# Editing a minibinder against an RNase H-like domain protein

The target is the reverse transcriptase RNase H-like domain-containing protein of *Austropuccinia psidii* MF-1.

Target sequence: MPDFKLPFKLYIDSTGDGVGAALHQVQIINDKPVEGPICFISRQIKPTEARYGASQMECLCLVWDLEELNYLLEGCAFEVITDCTTVESLLNMKTPNRHILRWQIAIQEYRGNMSIVHKNGNIHKKCRWNEHIDITK

Starting binder: MEFFSEEDFKKAREILKKYKKSKKGTVVIAKFPASGSDPKNVVVVAYFNGKDDDEIKIMMINAYFIDIESVIKFLVRQAKKKGYKVEFVEL

The two are predicted to dock like this:
Amino acid sequence: MPDFKLPFKLYIDSTGDGVGAALHQVQIINDKPVEGPICFISRQIKPTEARYGASQMECLCLVWDLEELNYLLEGCAFEVITDCTTVESLLNMKTPNRHILRWQIAIQEYRGNMSIVHKNGNIHKKCRWNEHIDITK
Amino acid sequence: MEFFSEEDFKKAREILKKYKKSKKGTVVIAKFPASGSDPKNVVVVAYFNGKDDDEIKIMMINAYFIDIESVIKFLVRQAKKKGYKVEFVEL
Repeated sequence: MPDFKLPFKLYIDSTGDGVGAALHQVQIINDKPVEGPICFISRQIKPTEARYGASQMECLCLVWDLEELNYLLEGCAFEVITDCTTVESLLNMKTPNRHILRWQIAIQEYRGNMSIVHKNGNIHKKCRWNEHIDITK
Repeated sequence: MEFFSEEDFKKAREILKKYKKSKKGTVVIAKFPASGSDPKNVVVVAYFNGKDDDEIKIMMINAYFIDIESVIKFLVRQAKKKGYKVEFVEL
């Protein structure tokens, strides 16, 4: 049972043919902090989405993950953990195109509770579901 | 501590492979004992969207951190609201 007072960690991943996330929380178990998964979500990208570059795909991923997990994340503090260095720049772009603007609008309700954290290299170990859930195979 | 094991992910993949062509327009829900977290359950919720181009969505939920029955009831209501059939399956 999630303790909604404790912060969530949302690991997002748009590598391969899909977008998705692993939602984690750190809880205190036997006087030690233990980070564990709460749920995983994933979907296959649409043919119209296959043209996006890596940064745009990560933005799409974040927006979809937030929409799918709103019932858990609404009103809660959380970190978005990504290996994409430019996703925050796109979401803060002052002259966005139509797609970016739509994503910027979609995340507005979370900006007060959300921080975006960049981490290299190890995000896939914490978010292994994309490697294990190949919905095309 | 590991809440989803490799075997849990294998079962999720098996559900996707088994039903992706035969259950279009259906949300398939499977609950099974977690192999990595005893006595916890894993719930797989797989959406097979035959109405839009091959949108397949999966959610895996670990009972250790969440009230599974309440989440399942919520997900069933949302799926029916969107016009999906809902089927519970066993592995």

The structures and binding effects described here, however plausible, are computed rather than measured.

## The third strand and the following loop

The first design puts leucine in place of Ile58, in the binder's third strand, and the model predicts unaltered binding. Leucine gives up packing against target Ser42 but keeps the backbone hydrogen bond to it and the contact with target Ile133. Main-chain bonding probably explains the tolerance. Edits carry forward only when they improve on the parent, the best design so far, so this one is dropped.

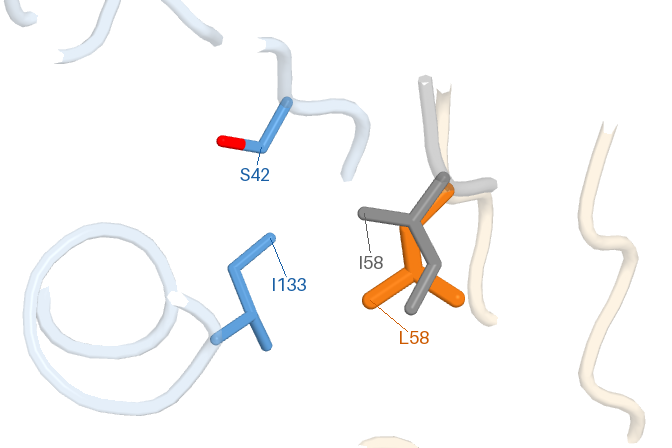
Leucine in place of Ile58 near target Ser42 and Ile133, with the old side chain gray, the new one orange and target residues blue. Here and below, any dashes link polar atoms that lie close in one sampled model; the text follows the consensus of the predictions, so the two can differ.

Alanine in place of Met59 brings a loss of predicted affinity. Methionine rests against target Ile41, which a lone methyl group may not reach. The variant cannot be placed reliably on the target, so that explanation is tentative.

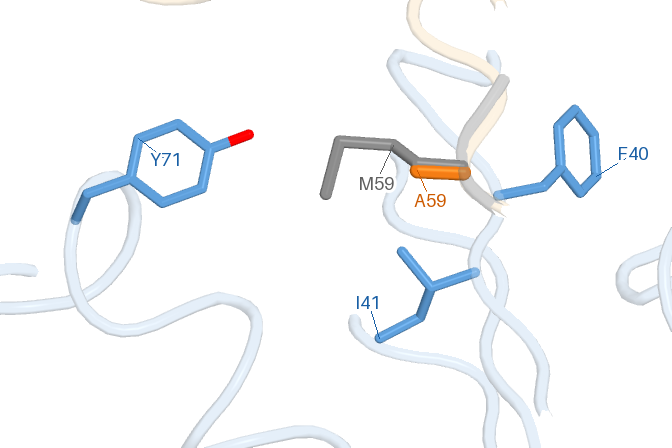
Alanine in place of Met59, with target Phe40, Ile41 and Tyr71.

Swapping in leucine in place of Ile66 is expected to leave a weaker binder. The loop isoleucine nestles against target Pro2, Ile38 and Leu72, whereas leucine finds no lasting partner. The two are the same size, so branching seems to matter.

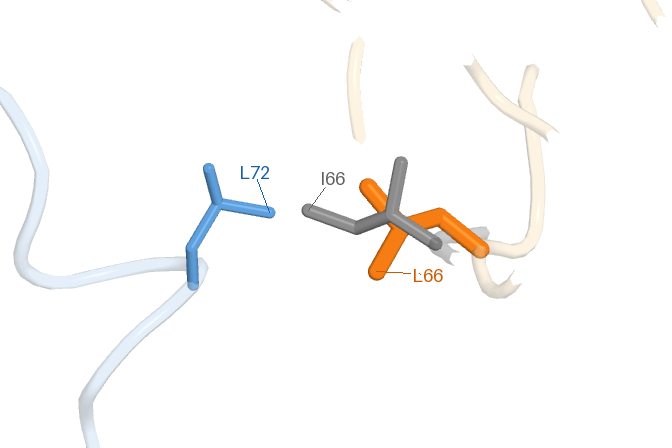
Leucine in place of Ile66 near target Leu72, with the parent overlaid on the new pose.

## The N-terminal region and other hydrophobic contacts

The variant with phenylalanine in place of Leu16 shows unchanged binding in the model. Either residue reaches from the first helix to target Ile135, and the larger ring gains no new partner.

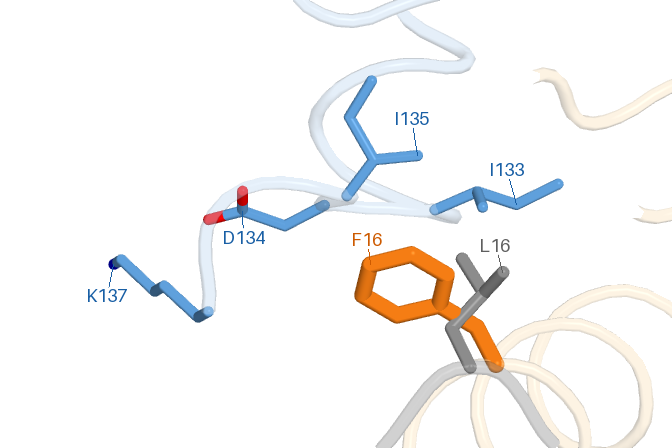
Phenylalanine in place of Leu16, with target Ile133, Asp134, Ile135 and Lys137.

With tyrosine in place of Phe4 and lysine in place of Ile66, predicted binding is worse. Position 4 lets go of target Pro37 and Phe40, and position 66 loses its hydrophobic partners. Lysine's charge probably suits that patch poorly, although this design cannot separate the edits.

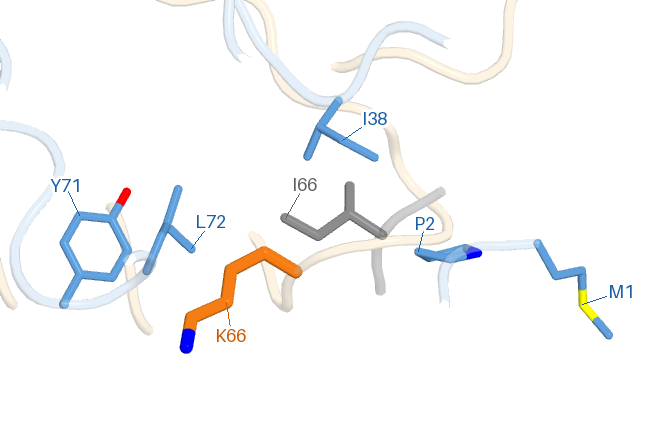
Lysine in place of Ile66, with target Pro2, Ile38 and Leu72.

For tryptophan in place of the binder's Met1 and isoleucine in place of Met60, the model predicts unaltered binding. Tryptophan picks up target Val34, while position 60 keeps its backbone hydrogen bond to target Phe40. Binder Ile66 loses touch with target Pro2, so gains and losses may cancel.

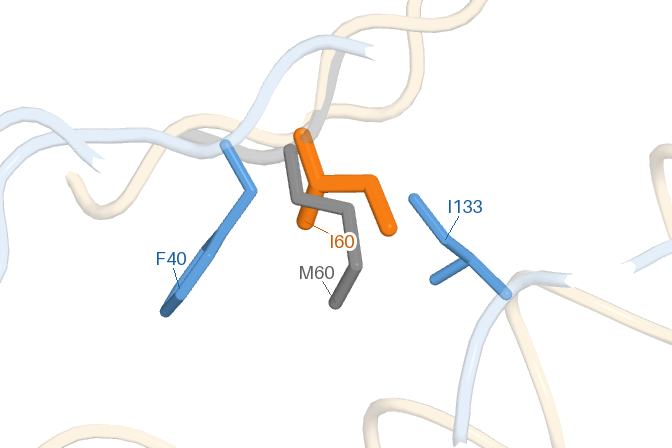
Isoleucine in place of Met60, with target Phe40 and Ile133.

Isoleucine in place of Phe3, together with tryptophan in place of Phe9, lowers predicted affinity. Tryptophan keeps target His132 and Ile133 and adds Phe40, but position 3 loses target Gly36 and retains only Pro37. A flat ring may cover glycine better than a branched chain does, though either edit could be responsible.

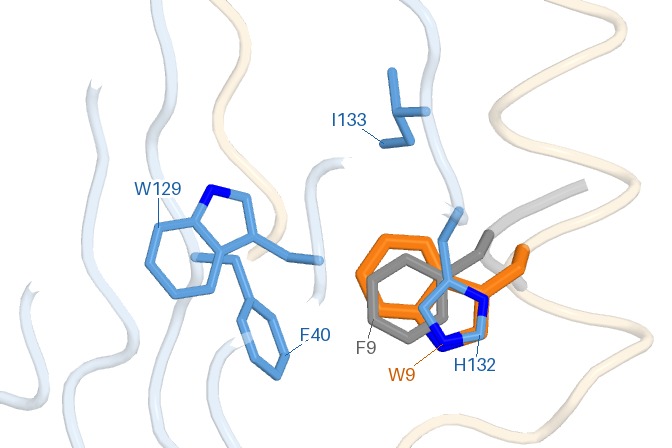
Tryptophan in place of Phe9, with target Phe40, Trp129, His132 and Ile133.

## Where the third strand faces the target's helix

Swapping in histidine in place of Met59 is predicted to make a far stronger binder. Histidine preserves the packing against target Ile41 and adds a hydrogen bond to target Glu68. The site apparently favors a side chain that both fills space and offers a polar group, and alanine offers neither. Contacts also change elsewhere, with binder Phe3 reaching target Glu35 and binder Lys20 bonding to the backbone of target Lys137. This design becomes the parent.

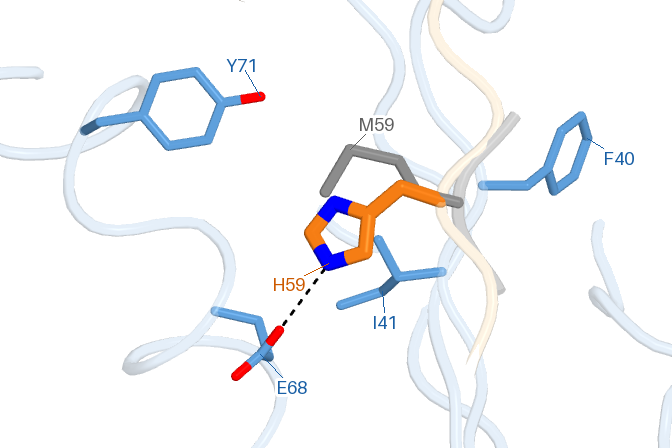
Histidine in place of Met59, with target Phe40, Ile41, Glu68 and Tyr71.

The variant with tyrosine in place of Lys57 shows sharply reduced binding in the model. Both residues lie against target Arg43 and Trp64, but only lysine touches target Glu68 and forms a salt bridge with it. Aromatic bulk seems a poor substitute for that charge pairing.

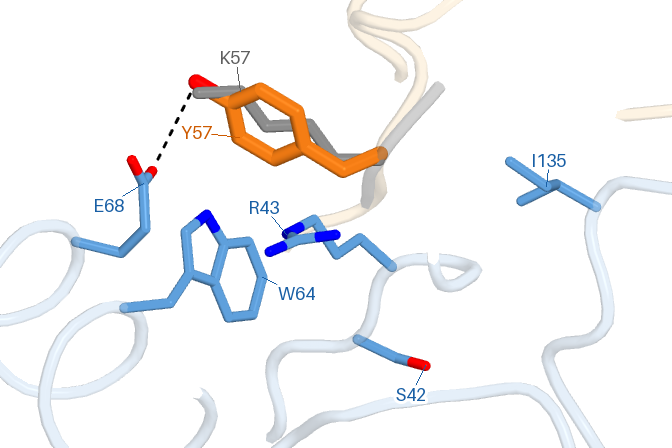
Tyrosine in place of Lys57, with target Arg43, Trp64 and Glu68.

## Along the target's strand and C-terminal tail

With tyrosine in place of Phe4 as the only edit, predicted binding is unaffected. The ring stays on target Pro37 and Phe40 while losing Ile38 and Cys39. This points to Lys66 as the likelier problem in the earlier pair, although the parent differs.

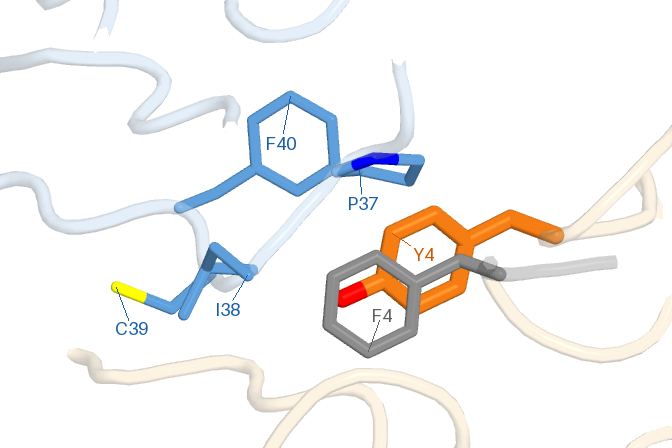
Tyrosine in place of Phe4, with target Pro37, Ile38, Cys39 and Phe40.

For valine in place of Ile58 and leucine in place of Phe65, modelled binding is about the same. Valine keeps the backbone bond to target Ser42 and the packing against Ile133 and Ile135. Leucine leaves target Gln27 and Ile38 and only grazes Gln25, which suggests that the ring at position 65 is dispensable.

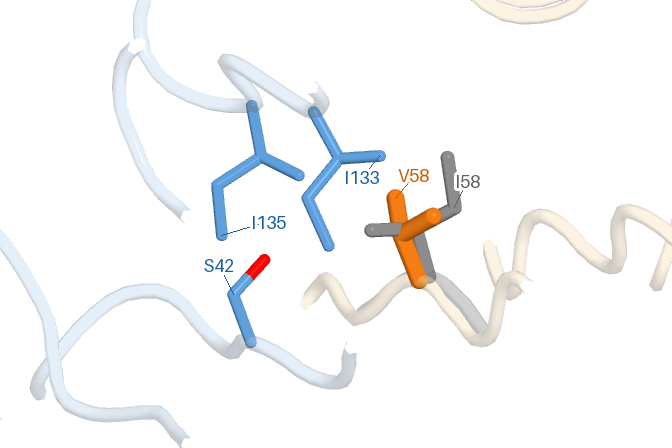
Valine in place of Ile58, with target Ser42, Ile133 and Ile135.

Glutamine in place of Arg13 costs predicted affinity. Arginine hydrogen-bonds to the backbone of target His132, while the shorter, neutral glutamine bonds to that of Asp134. The bonds from binder Lys20 to target Lys137 and from binder Gln78 to target Glu68 also disappear, so the cost may be partly indirect.

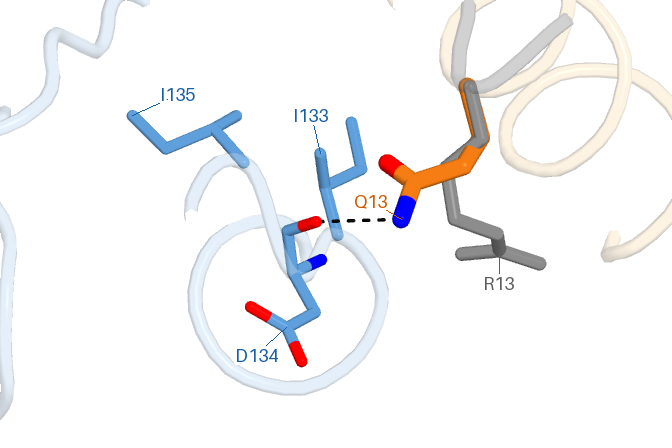
Glutamine in place of Arg13 near target Ile133, Asp134 and Ile135, with the parent overlaid on the new pose.

## The second helix and the ends of the third strand

Swapping in leucine in place of Asp54 and tyrosine in place of Phe74 is expected to weaken binding. Position 54 loses its contact with target Lys46. In the second helix, the ring at position 74 leaves target Tyr71 to hydrogen-bond with Glu68. The binder shifts, and its Phe3 loses target Val34, Glu35 and Gly36, perhaps outweighing the new bond.

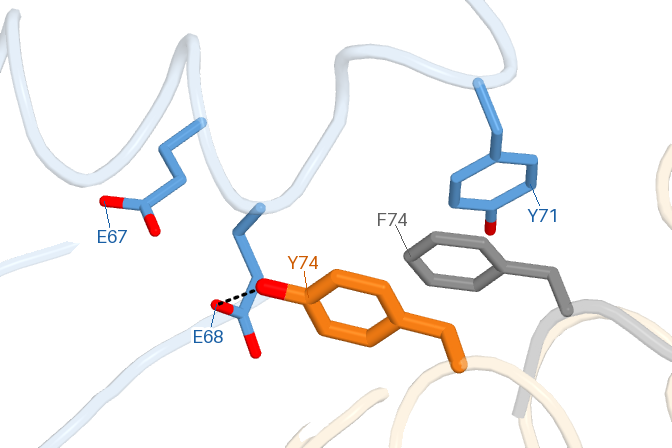
Tyrosine in place of Phe74, with target Glu67, Glu68 and Tyr71.

The variant with isoleucine in place of Phe3 and aspartate in place of Asn62 shows greatly reduced predicted binding. Position 3 loses target Ile29, Val34 and Glu35. Aspartate keeps the backbone bond to target Ile38 but no longer packs against it. Both the smaller hydrophobic footprint and a charge beside a nonpolar residue could contribute.

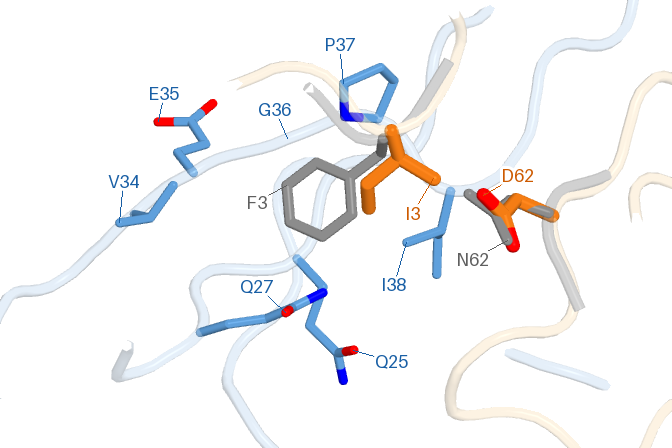
Isoleucine in place of Phe3 and aspartate in place of Asn62, with target Gln25, Gln27 and Val34 through Ile38.

With threonine in place of Asp54 and leucine in place of Ile56, modelled binding is worse. Threonine still touches target Lys46. Leucine keeps target Ile135 but loses both the packing and the backbone bond with Gln44. Beta-branched residues such as isoleucine favor strands, so the pairing may fray here, though neither edit is tested alone.

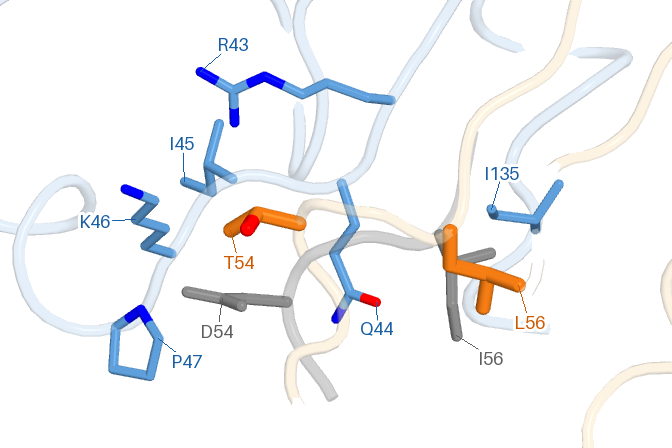
Leucine in place of Ile56 and threonine in place of Asp54, with target Gln44, Lys46 and Ile135.

For methionine in place of Asp54 and tyrosine in place of Phe74, the model predicts impaired binding. Methionine trades target Lys46 for glancing contact with Gln44 and Thr136. Tyrosine again moves from target Tyr71 to Glu68 as the binder shifts. The repetition casts suspicion on its hydroxyl, but both designs also remove Asp54.

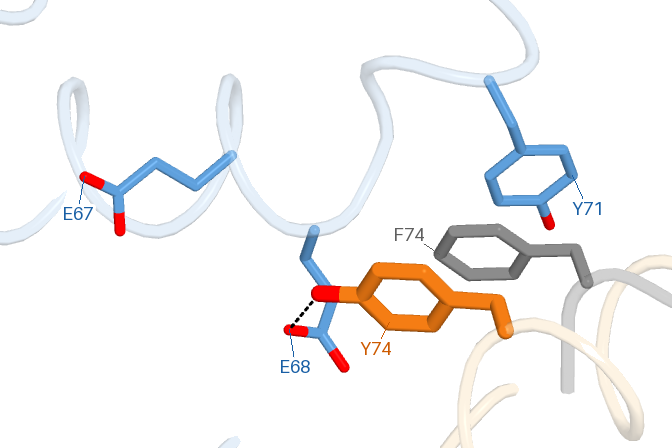
Tyrosine in place of Phe74, beside target Glu67, Glu68 and Tyr71.

## The binder's N-terminus and first helix

Serine in place of Phe3 brings a drop in predicted affinity. The parent's ring spreads across target Ile29 and Val34 through Pro37, while serine merely brushes Pro37. This single edit is the clearest sign that the position needs a broad nonpolar surface.

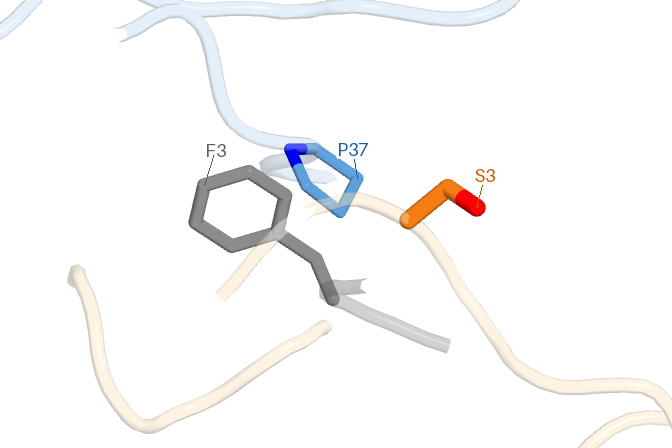
Serine in place of Phe3 near target Pro37, with the parent overlaid on the new pose.

Swapping in proline in place of the binder's Met1 and arginine in place of Lys10 is predicted to give a stronger binder. Neither old residue holds the target steadily, nor does the arginine, and proline only skims target Ile29. Elsewhere, binder Glu6 gains a salt bridge to target Arg128, binder Phe9 moves from target His132 to Arg128, and binder Phe3 adds target Ile38, while binder Arg13 and Lys20 lose their hydrogen bonds to the target's backbone. The edited residues' own contacts do not explain the gain, and both edits are kept.

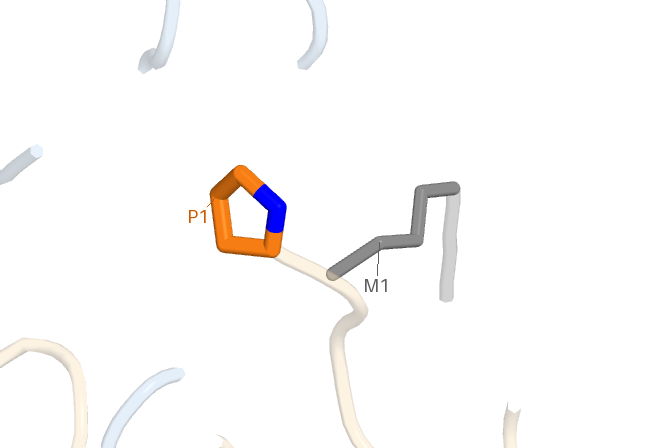
Proline in place of the binder's Met1, with the parent overlaid on the new pose and no target residue near enough to draw.

## The whole interface

The best design carries Pro1, Arg10 and His59. Its interface is modelled with confidence, and its predicted binding is far better than that of the starting binder.

Final binder: PEFFSEEDFRKAREILKKYKKSKKGTVVIAKFPASGSDPKNVVVVAYFNGKDDDEIKIHMINAYFIDIESVIKFLVRQAKKKGYKVEFVEL

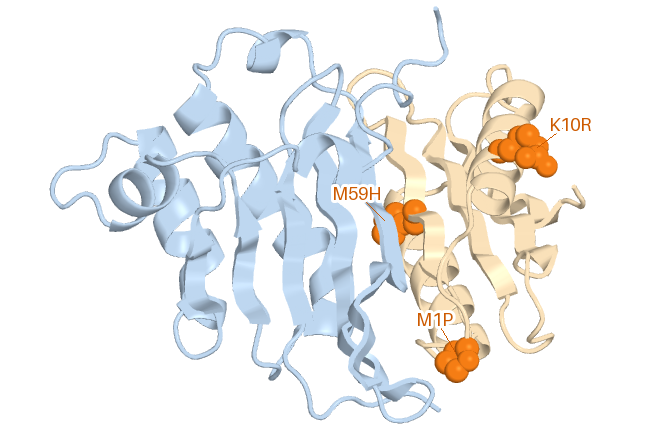
The final complex, with the target pale blue, the binder pale orange and side chains that differ from the start as orange spheres.

The predictions favor a binder strand whose positions 56, 58, 60 and 62 pair with the backbone of target Gln44, Ser42, Phe40 and Ile38. The middle positions accept the hydrophobic substitutes tried, while Ile56 and Asn62 are safer retained. The largest single-edit effects center on target Glu68, which is best served by a positive lysine at binder position 57 and, at 59, a histidine that hydrogen-bonds to it while covering target Ile41.

Around the strand, the predictions favor a broad ring at position 3, phenylalanine or tyrosine at 4, arginine at 13 beside the target's tail, isoleucine at 66 against target Leu72, and phenylalanine at 74 against target Tyr71. They argue against shrinking positions 3 or 59, removing the charge at 13 or 57, altering the branching at 66, or combining tyrosine at 74 with the loss of Asp54.